# Side-chain changes in a minibinder against a VOC domain-containing protein

Our target was a VOC domain-containing protein: MVQQHSVSWFEIPTTDINRAQKFYETILDIEMVPMNFPSMQMRMFPVQDPMGGGISGALTHAPEFYQPQQNGVLVYLNANPDVQLVLDRIEAAGGKIVVPKTEVSPEIGYMAVFIDSEGNRVALHSIPVGQSQP

Our starting minibinder was: SEREDWREARPFFRPLATYLAFAKAMGELDFSEEDVLEVFRQGVRAFGVTDEETINKMVEVAREMIRRARQ

Backbone model:
């Protein structure tokens, strides 16, 4: 059965969840939602309609389950309207740019890759210039 | 959605769903139900939901999720 979305939820592990929260809030210009459960701390990425069908994820701190890594799965975070706006804030926030703003195609838009404050490798995507978000 | 169980699939419930799955896999389901619900309630408020009737309905869905995880 083919699904409407291949991803239903994502998690980014952290060593210091408060440092990670500050990093992502700074680079994405968002306010994250804290949920500190007994053995797993979380910070939810906000979405425009949290009661709707959108897809979100969280920063997590559960060190006995998983830890930050530069290898493995690569998550593309939505950086509309322009990945460069995010990239401009990354190094000052404590991250490292690995792949600068790169055009994938005129139809797809742009990508970039960075290392976050925790050591995770994370990607960004933004839509083509002049295109409206959904 | 026309179905009651669609509410649990909404993005805002996923942190709790993830925690419960983790706690079940690790054999750590002996937490206080009310403590976990308070964490969830605080998260709902931090996101900016201010209508108490809506918050209470969300908390009741969360309570059901906890109880199912523990069966």
């Amino acid at each position: 059965m083919v699904q409407q979305h291949s991803v239903s939820w994502f998690e980014i592990p952290t060593t210091d969840i408060n440092r990670a929260q500050k990093f992502y809030e700074t680079i994405l210009d968002i306010e994250m939602v804290p949920m500190n459960f007994p053995s797993m701390q979380m910070r939810m990425f906000p979405v425009q309609d949290p009661m709707g069908g959108g897809i979100s994820g969280a920063l997590t701190h559960a060190p006995e389950f998983y830890q930050p890594q530069q290898n493995g799965v690569l998550v593309y975070l939505n950086a509309n309207p322009d990945v460069q706006l995010v990239l401009d804030r990354i190094e000052a926030a404590g991250g490292k740019i690995v792949v600068p703003k790169t055009e994938v195609s005129p139809e797809i838009g742009y990508m970039a890759v960075f290392i976050d404050s925790e050591g995770n490798r994370v990607a960004l995507h933004s839509i083509p210039v002049g295109q409206s978000q959904p | 959605s026309e179905r009651e169980d669609w509410r649990e699939a909404r993005p805002f419930f996923r942190p709790l769903a993830t925690y419960l799955a983790f706690a079940k896999a690790m054999g750590e389901l002996d937490f206080s139900e009310e403590d976990v619900l308070e964490v969830f309630r605080q998260g709902v408020r931090a996101f900016g939901v201010t209508d108490e009737e809506t918050i209470n309905k969300m908390v009741e869905v969360a309570r059901e999720m906890i109880r199912r995880a523990r069966q």

Every structure and binding effect you will meet here was computed, and none was measured.

## Mutant 1: P11V, T18W and V39Y

In the starting binder, P11 lay against the target's G54, and V39 against its M35, N36 and F37. The binder's T18 hydrogen-bonded to target W9 and E11 and touched M42.

Together, P11V, T18W and V39Y probably impaired binding, by the prediction, so the starting design remained the current lead. No reliable pose emerged. Tryptophan may have disrupted threonine's hydrogen bonds, but we could not single out one change.

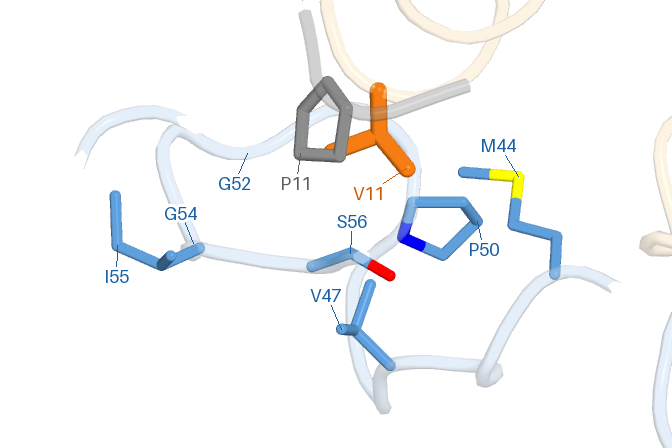
P11V near target M44, P50 and G54, with the old side chain gray, the new one orange and target residues blue. Only one of the repeated predictions is pictured each time, with dashes for its possible hydrogen bonds; the text counts only contacts that most of the models share.

## Mutant 2: F22M

The binder's F22, on helix 1, rested against target S39, M40 and F65.

Under F22M, predicted binding was essentially unaffected, and the current lead stayed. Methionine reached the same residues, suggesting that a flexible hydrophobic chain could stand in for the ring.

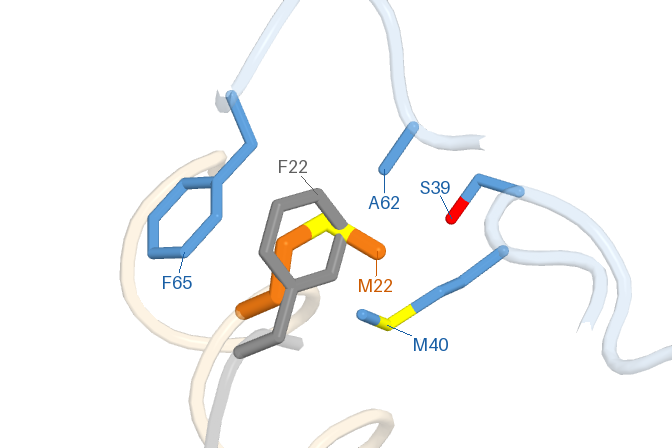
F22M beside target S39, M40, A62 and F65.

## Mutant 3: L16Q and F40H

Both binder positions faced the target's F37: L16 pressed against it from helix 1, while F40 grazed it from helix 2.

From what the model said, L16Q with F40H likely diminished binding severely. The mutant could not be placed with confidence. Both changes added polarity, which plausibly deprived that target ring of a hydrophobic partner.

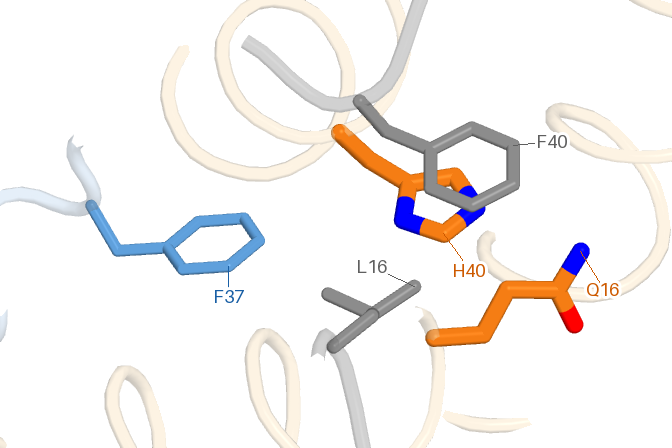
L16Q and F40H laid onto the earlier design's pose, beside target F37.

## Mutant 4: P11Y, F31W and G43N

The binder's P11 touched target G54. Its loop residue F31 only brushed target P38, and G43, on helix 2, skimmed target V33, P34 and M35.

P11Y, F31W and G43N left the binder's predicted hold looser than the current lead's. There was no dependable pose to explain why, although all three added bulk and crowding was possible.

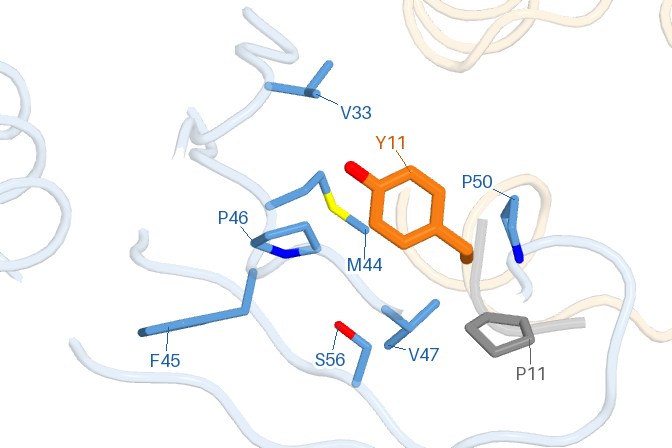
P11Y among target M44, P46, V47 and P50.

## Mutant 5: P11Y, P15I and A46E

Here P11Y, opposite target G54, returned with P15I and A46E. The binder's P15 had nestled among target W9, M35, M42 and M44, while A46 scarcely reached target V33.

The verdict was that predicted affinity was roughly retained, and the current lead stood. Binder Y11 met target W9, M44, V47, P50, G54 and S56 and hydrogen-bonded to the backbone of D49 and P50. Binder I15 kept proline's partners, but R14 lost its bond to the target's S8 backbone, perhaps offsetting the gains. Since tyrosine was tolerated here, suspicion for mutant 4 shifted toward F31W or G43N.

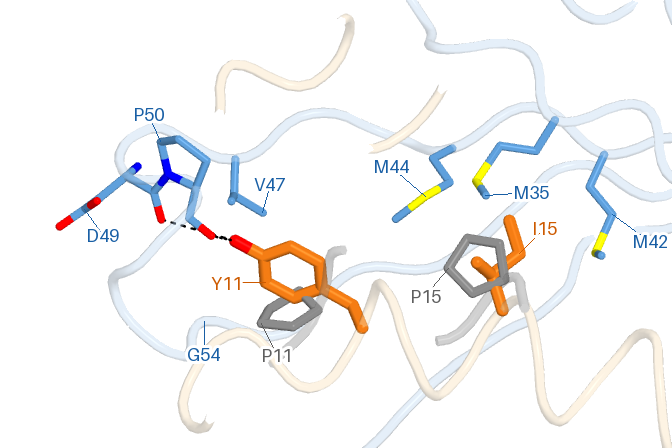
P11Y and P15I with target M35, M42, M44, D49 and P50.

## Mutant 6: P11Q

What about changing only the proline that faced target G54?

P11Q probably made no difference to modelled binding, and it was not kept. Glutamine hydrogen-bonded to the target's P50 backbone and touched its S56. That bond may only have repaid the cost of taking polar groups out of water.

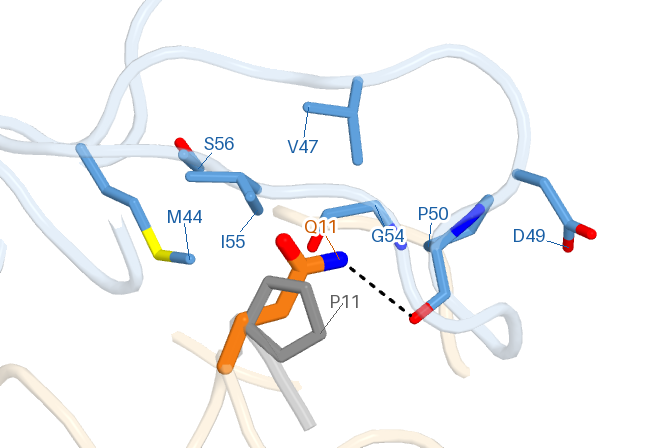
P11Q near target P50, G54 and S56.

## Mutant 7: P15I, V36W and V39N

The binder's P15 faced target W9, M35, M42 and M44. On helix 2, V36 contacted target F37 and P38, and V39 lay along target M35, N36 and F37.

Under P15I, V36W and V39N, computed binding was worse, with no trustworthy pose. Because P15I had been tolerated in mutant 5, the likelier culprits were bulk at position 36 or polarity at 39.

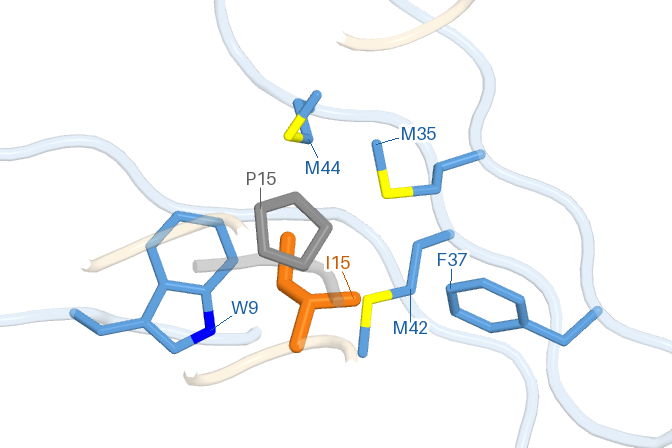
P15I among target W9, M35, F37, M42 and M44.

## Mutant 8: T18D

Recall that the binder's T18 hydrogen-bonded to target W9 and E11 and leaned on M42.

According to the model, T18D likely diminished binding sharply. The pose was uncertain, but chemistry offered a reason: aspartate replaced a hydrogen-bond donor with a negative charge beside the target's negative E11.

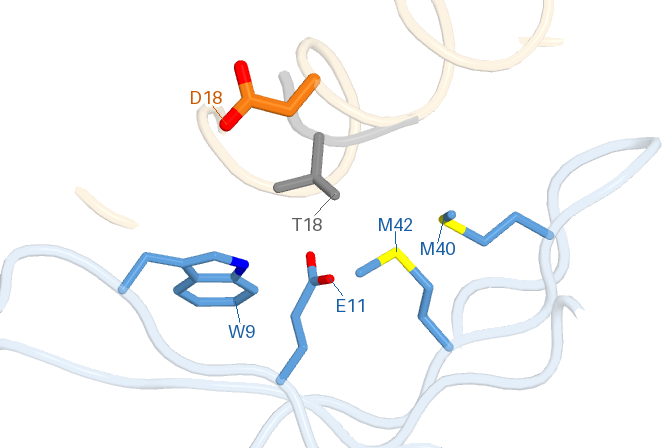
T18D laid onto the earlier design's pose, with target W9, E11, M40 and M42.

## Mutant 9: R14A and P15W

The binder's R14 bonded to the backbone of target S8 and lay against W9. Its neighbor P15 sat among target W9, M35, M42 and M44.

R14A with P15W loosened the predicted hold relative to the current lead, and no convincing pose was found. Losing arginine's contacts, forcing in a large ring, or both could have been responsible.

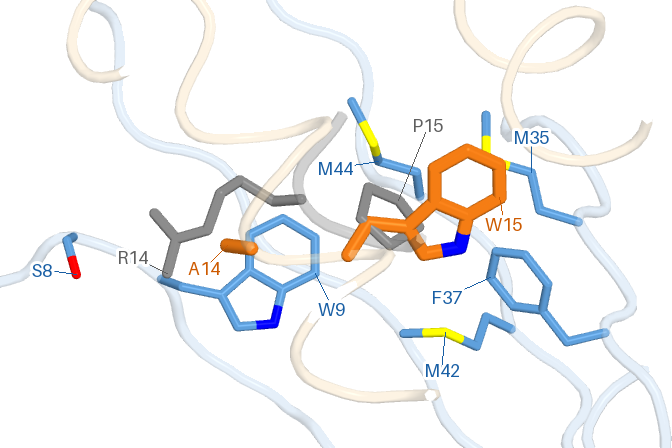
P15W and R14A near target S8, W9, M35, M42 and M44.

## Mutant 10: V36F

This time the binder's V36, which met target F37 and P38, changed alone.

The result for V36F was diminished predicted affinity versus the current lead. We had no reliable pose, but this and mutant 7 both suggested too little room for an aromatic side chain.

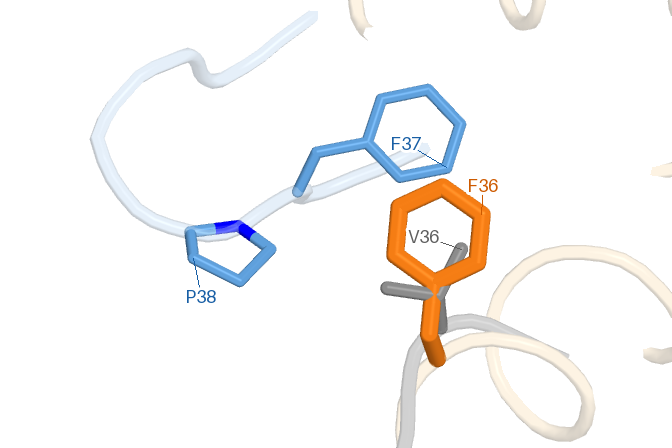
V36F beside target F37 and P38.

## Mutant 11: L16K

Next came the binder's L16 again, seated against the ring of target F37.

L16K probably impaired binding, and the predicted loss was large. The model settled on no clear pose. Burying a charge is costly, and together with mutant 3 this pointed to a need for a hydrophobic residue here.

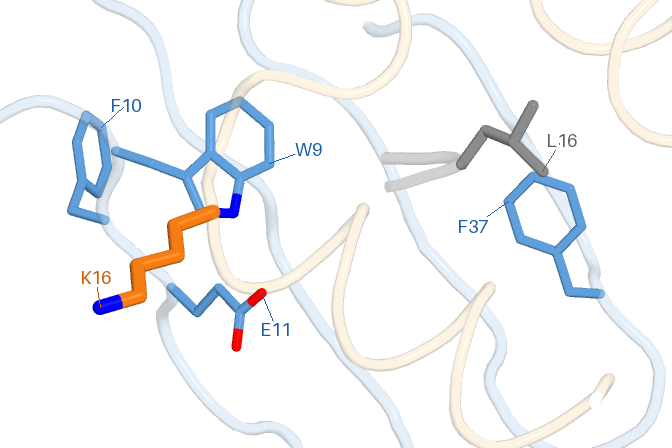
L16K laid onto the earlier design's pose, with target W9, F10, E11 and F37.

## Mutant 12: P15A

Now alanine replaced the binder's proline among target W9, M35, M42 and M44.

Under P15A, expected binding was about the same, so the current lead stayed. Alanine retained target W9 and M35 but lost M42 and M44. Its better fit to helical geometry may have compensated.

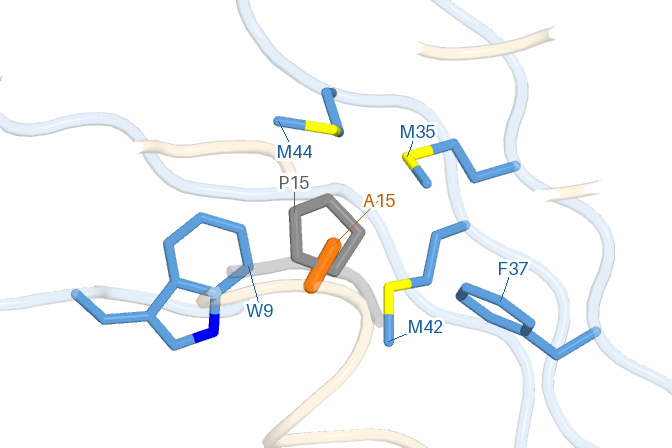
P15A facing target W9, M35, M42 and M44.

## Mutant 13: F22W

Back at binder position 22, a larger ring replaced the phenylalanine that touched target S39, M40 and F65.

From what the model said, F22W likely enhanced binding, and this mutant became the current lead. Tryptophan kept target M40 and F65 but not S39, while binder V49 picked up target P50. The broader ring perhaps covered the hydrophobic surface better, though the contacts alone did not establish that.

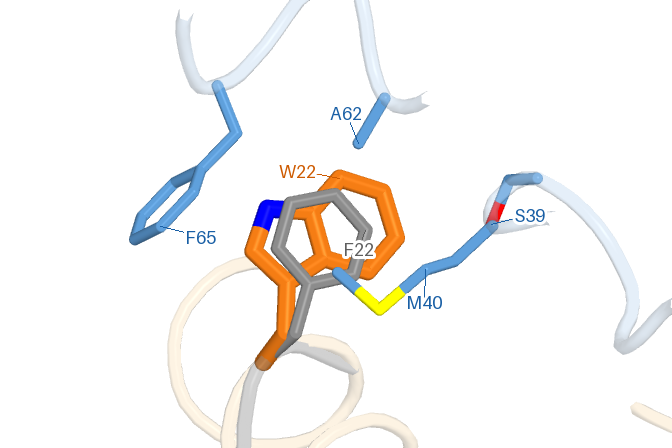
F22W against target S39, M40, A62 and F65.

## Mutant 14: P15A, T18S and D35E

In the new current lead, P15 still met target W9, M35, M42 and M44, and T18 bonded to target E11 and touched M42. The binder's D35, on helix 2, had no lasting contact.

P15A, T18S and D35E left the predicted hold tighter, and all three were carried forward. A15 touched target W9, M35 and M44, S18 preserved the bond to target E11, and the longer E35 reached target P38. The binder's Y19 also gained a bond to that proline's backbone. Smaller residues may have let helix 1 settle differently, but no change could claim the credit alone.

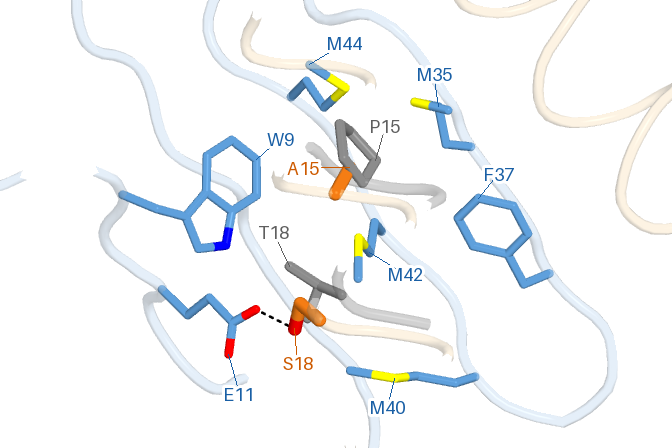
P15A and T18S with target W9, E11, M35, M42 and M44.

## Mutant 15: W22M and A46G

By now the binder's W22 contacted target S39, M40, A62 and F65, while A46 only grazed target V33.

The verdict on W22M with A46G was improved predicted affinity, making this the current lead. M22 kept those partners except A62, and G46 still hardly reached target V33. Binder A15 gained target M42 and binder E28 bonded to target S39, while the newly gained contacts with target P38 disappeared. Methionine had offered no advantage in mutant 2, so glycine or the altered surroundings may have mattered.

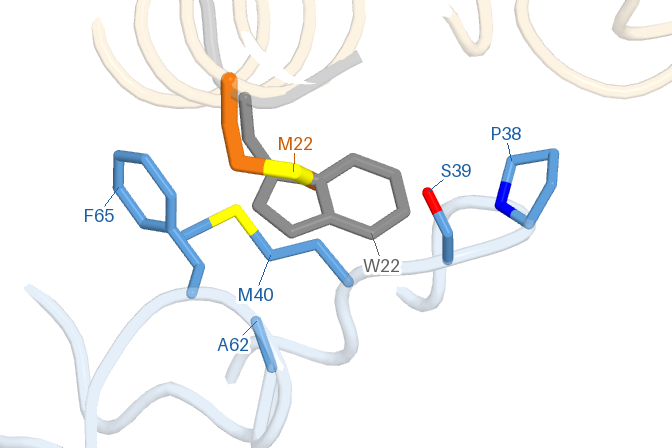
W22M near target P38, S39, M40, A62 and F65.

## Mutant 16: E8R and F12A

Early in helix 1, the binder's E8 made no consistent contact, and F12 touched target M35.

E8R with F12A probably improved binding in the model, and both joined the current lead. R8 lay against target P50, and A12 still reached target M35. Binder E4 and R7 gained target M51, with R7 also meeting P50, while binder R10 and P11 let go of that loop. We could read this as the helix engaging the loop through earlier turns, without knowing which change drove it.

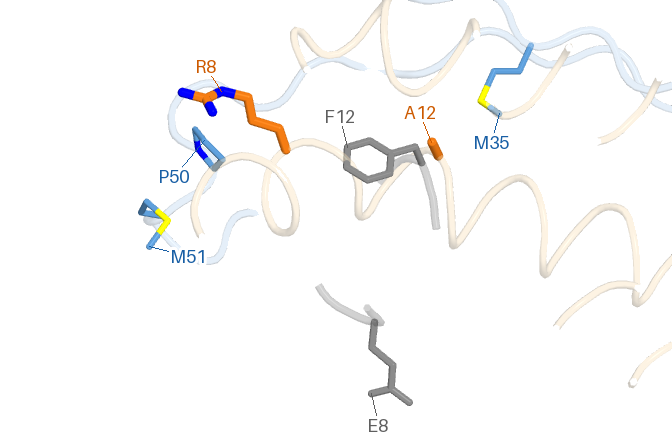
F12A and E8R beside target M35, P50 and M51.

## Mutant 17: R3I, R8K and F47L

The binder's R3 brushed target M51, R8 rested on target P50, and F47, on helix 2, met target V33 and M44.

Under R3I, R8K and F47L, predicted binding was largely unaffected, and none was kept. Each new residue retained its predecessor's partners, although binder R14 lost target S8. Lysine and leucine presumably preserved enough of the original chemistry.

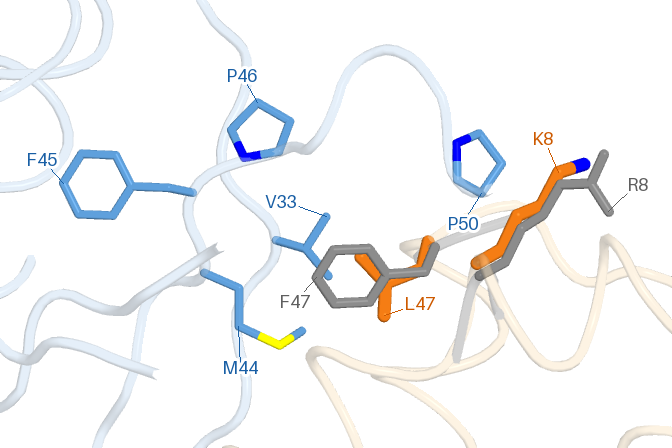
F47L and R8K near target V33, M44 and P50.

## Mutant 18: R7A and M22Y

The binder's R7 spanned target P50 and M51, and M22 touched target S39, M40 and F65.

By the model's account, R7A with M22Y likely had no effect on binding, so the current lead stood. A7 kept only target P50, while Y22 added target A62 and binder M26 lost target F65. Small gains and losses may have cancelled.

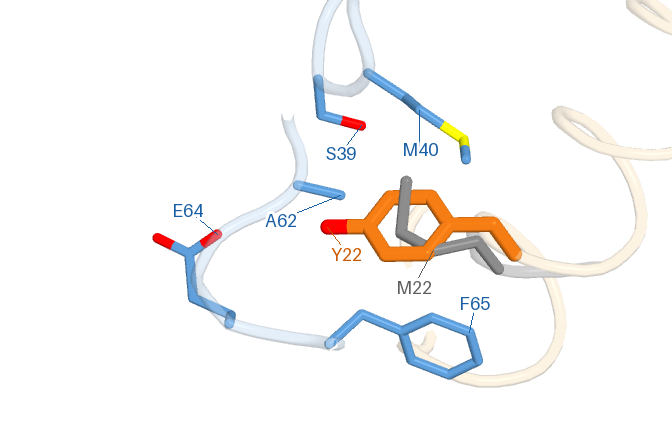
M22Y among target S39, M40, A62, E64 and F65.

## What the predictions favored

The best design overall was mutant 16: SEREDWRRARPAFRALASYLAMAKAMGELDFSEEEVLEVFRQGVRGFGVTDEETINKMVEVAREMIRRARQ

It carried E8R, F12A, P15A, T18S, F22M, D35E and A46G, and it was predicted to bind far better than the start.

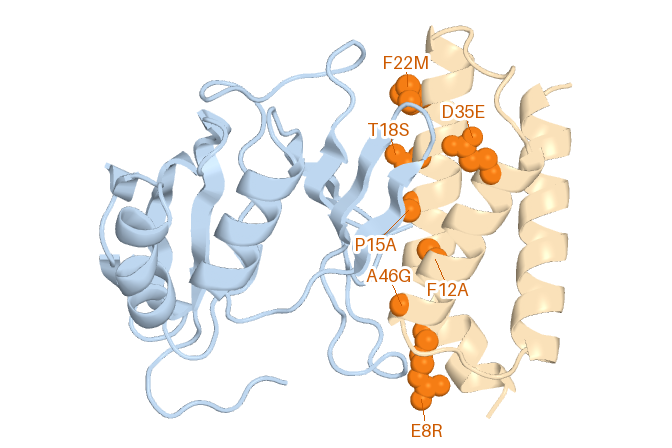
The whole final complex, with the target pale blue, the binder pale orange and side chains that differ from the start as orange spheres.

So what did this target want? The predictions favored a hydrophobic cradle for its F37, built from binder L16, Y19, V36 and V39. They also favored a small hydroxyl-bearing residue at binder position 18 to bond with target E11, and a small or medium nonpolar residue at 15, facing the target's methionines.

Around that center, binder position 22 accepted methionine or an aromatic ring against target M40 and F65, and position 47 took phenylalanine or leucine against target V33 and M44. Binder R14 lay along target S8 and W9. Arginine or lysine at binder position 8, alongside alanine at 12, suited the approach to target P50, whereas extra contacts from position 11 brought no predicted gain.

The clearest things to avoid in the binder were a charge at 16, an acid at 18 and an aromatic ring at 36. Tryptophan at 15 or 18, glutamine at 16 and replacements for V39 also looked risky, though we saw those only alongside other changes.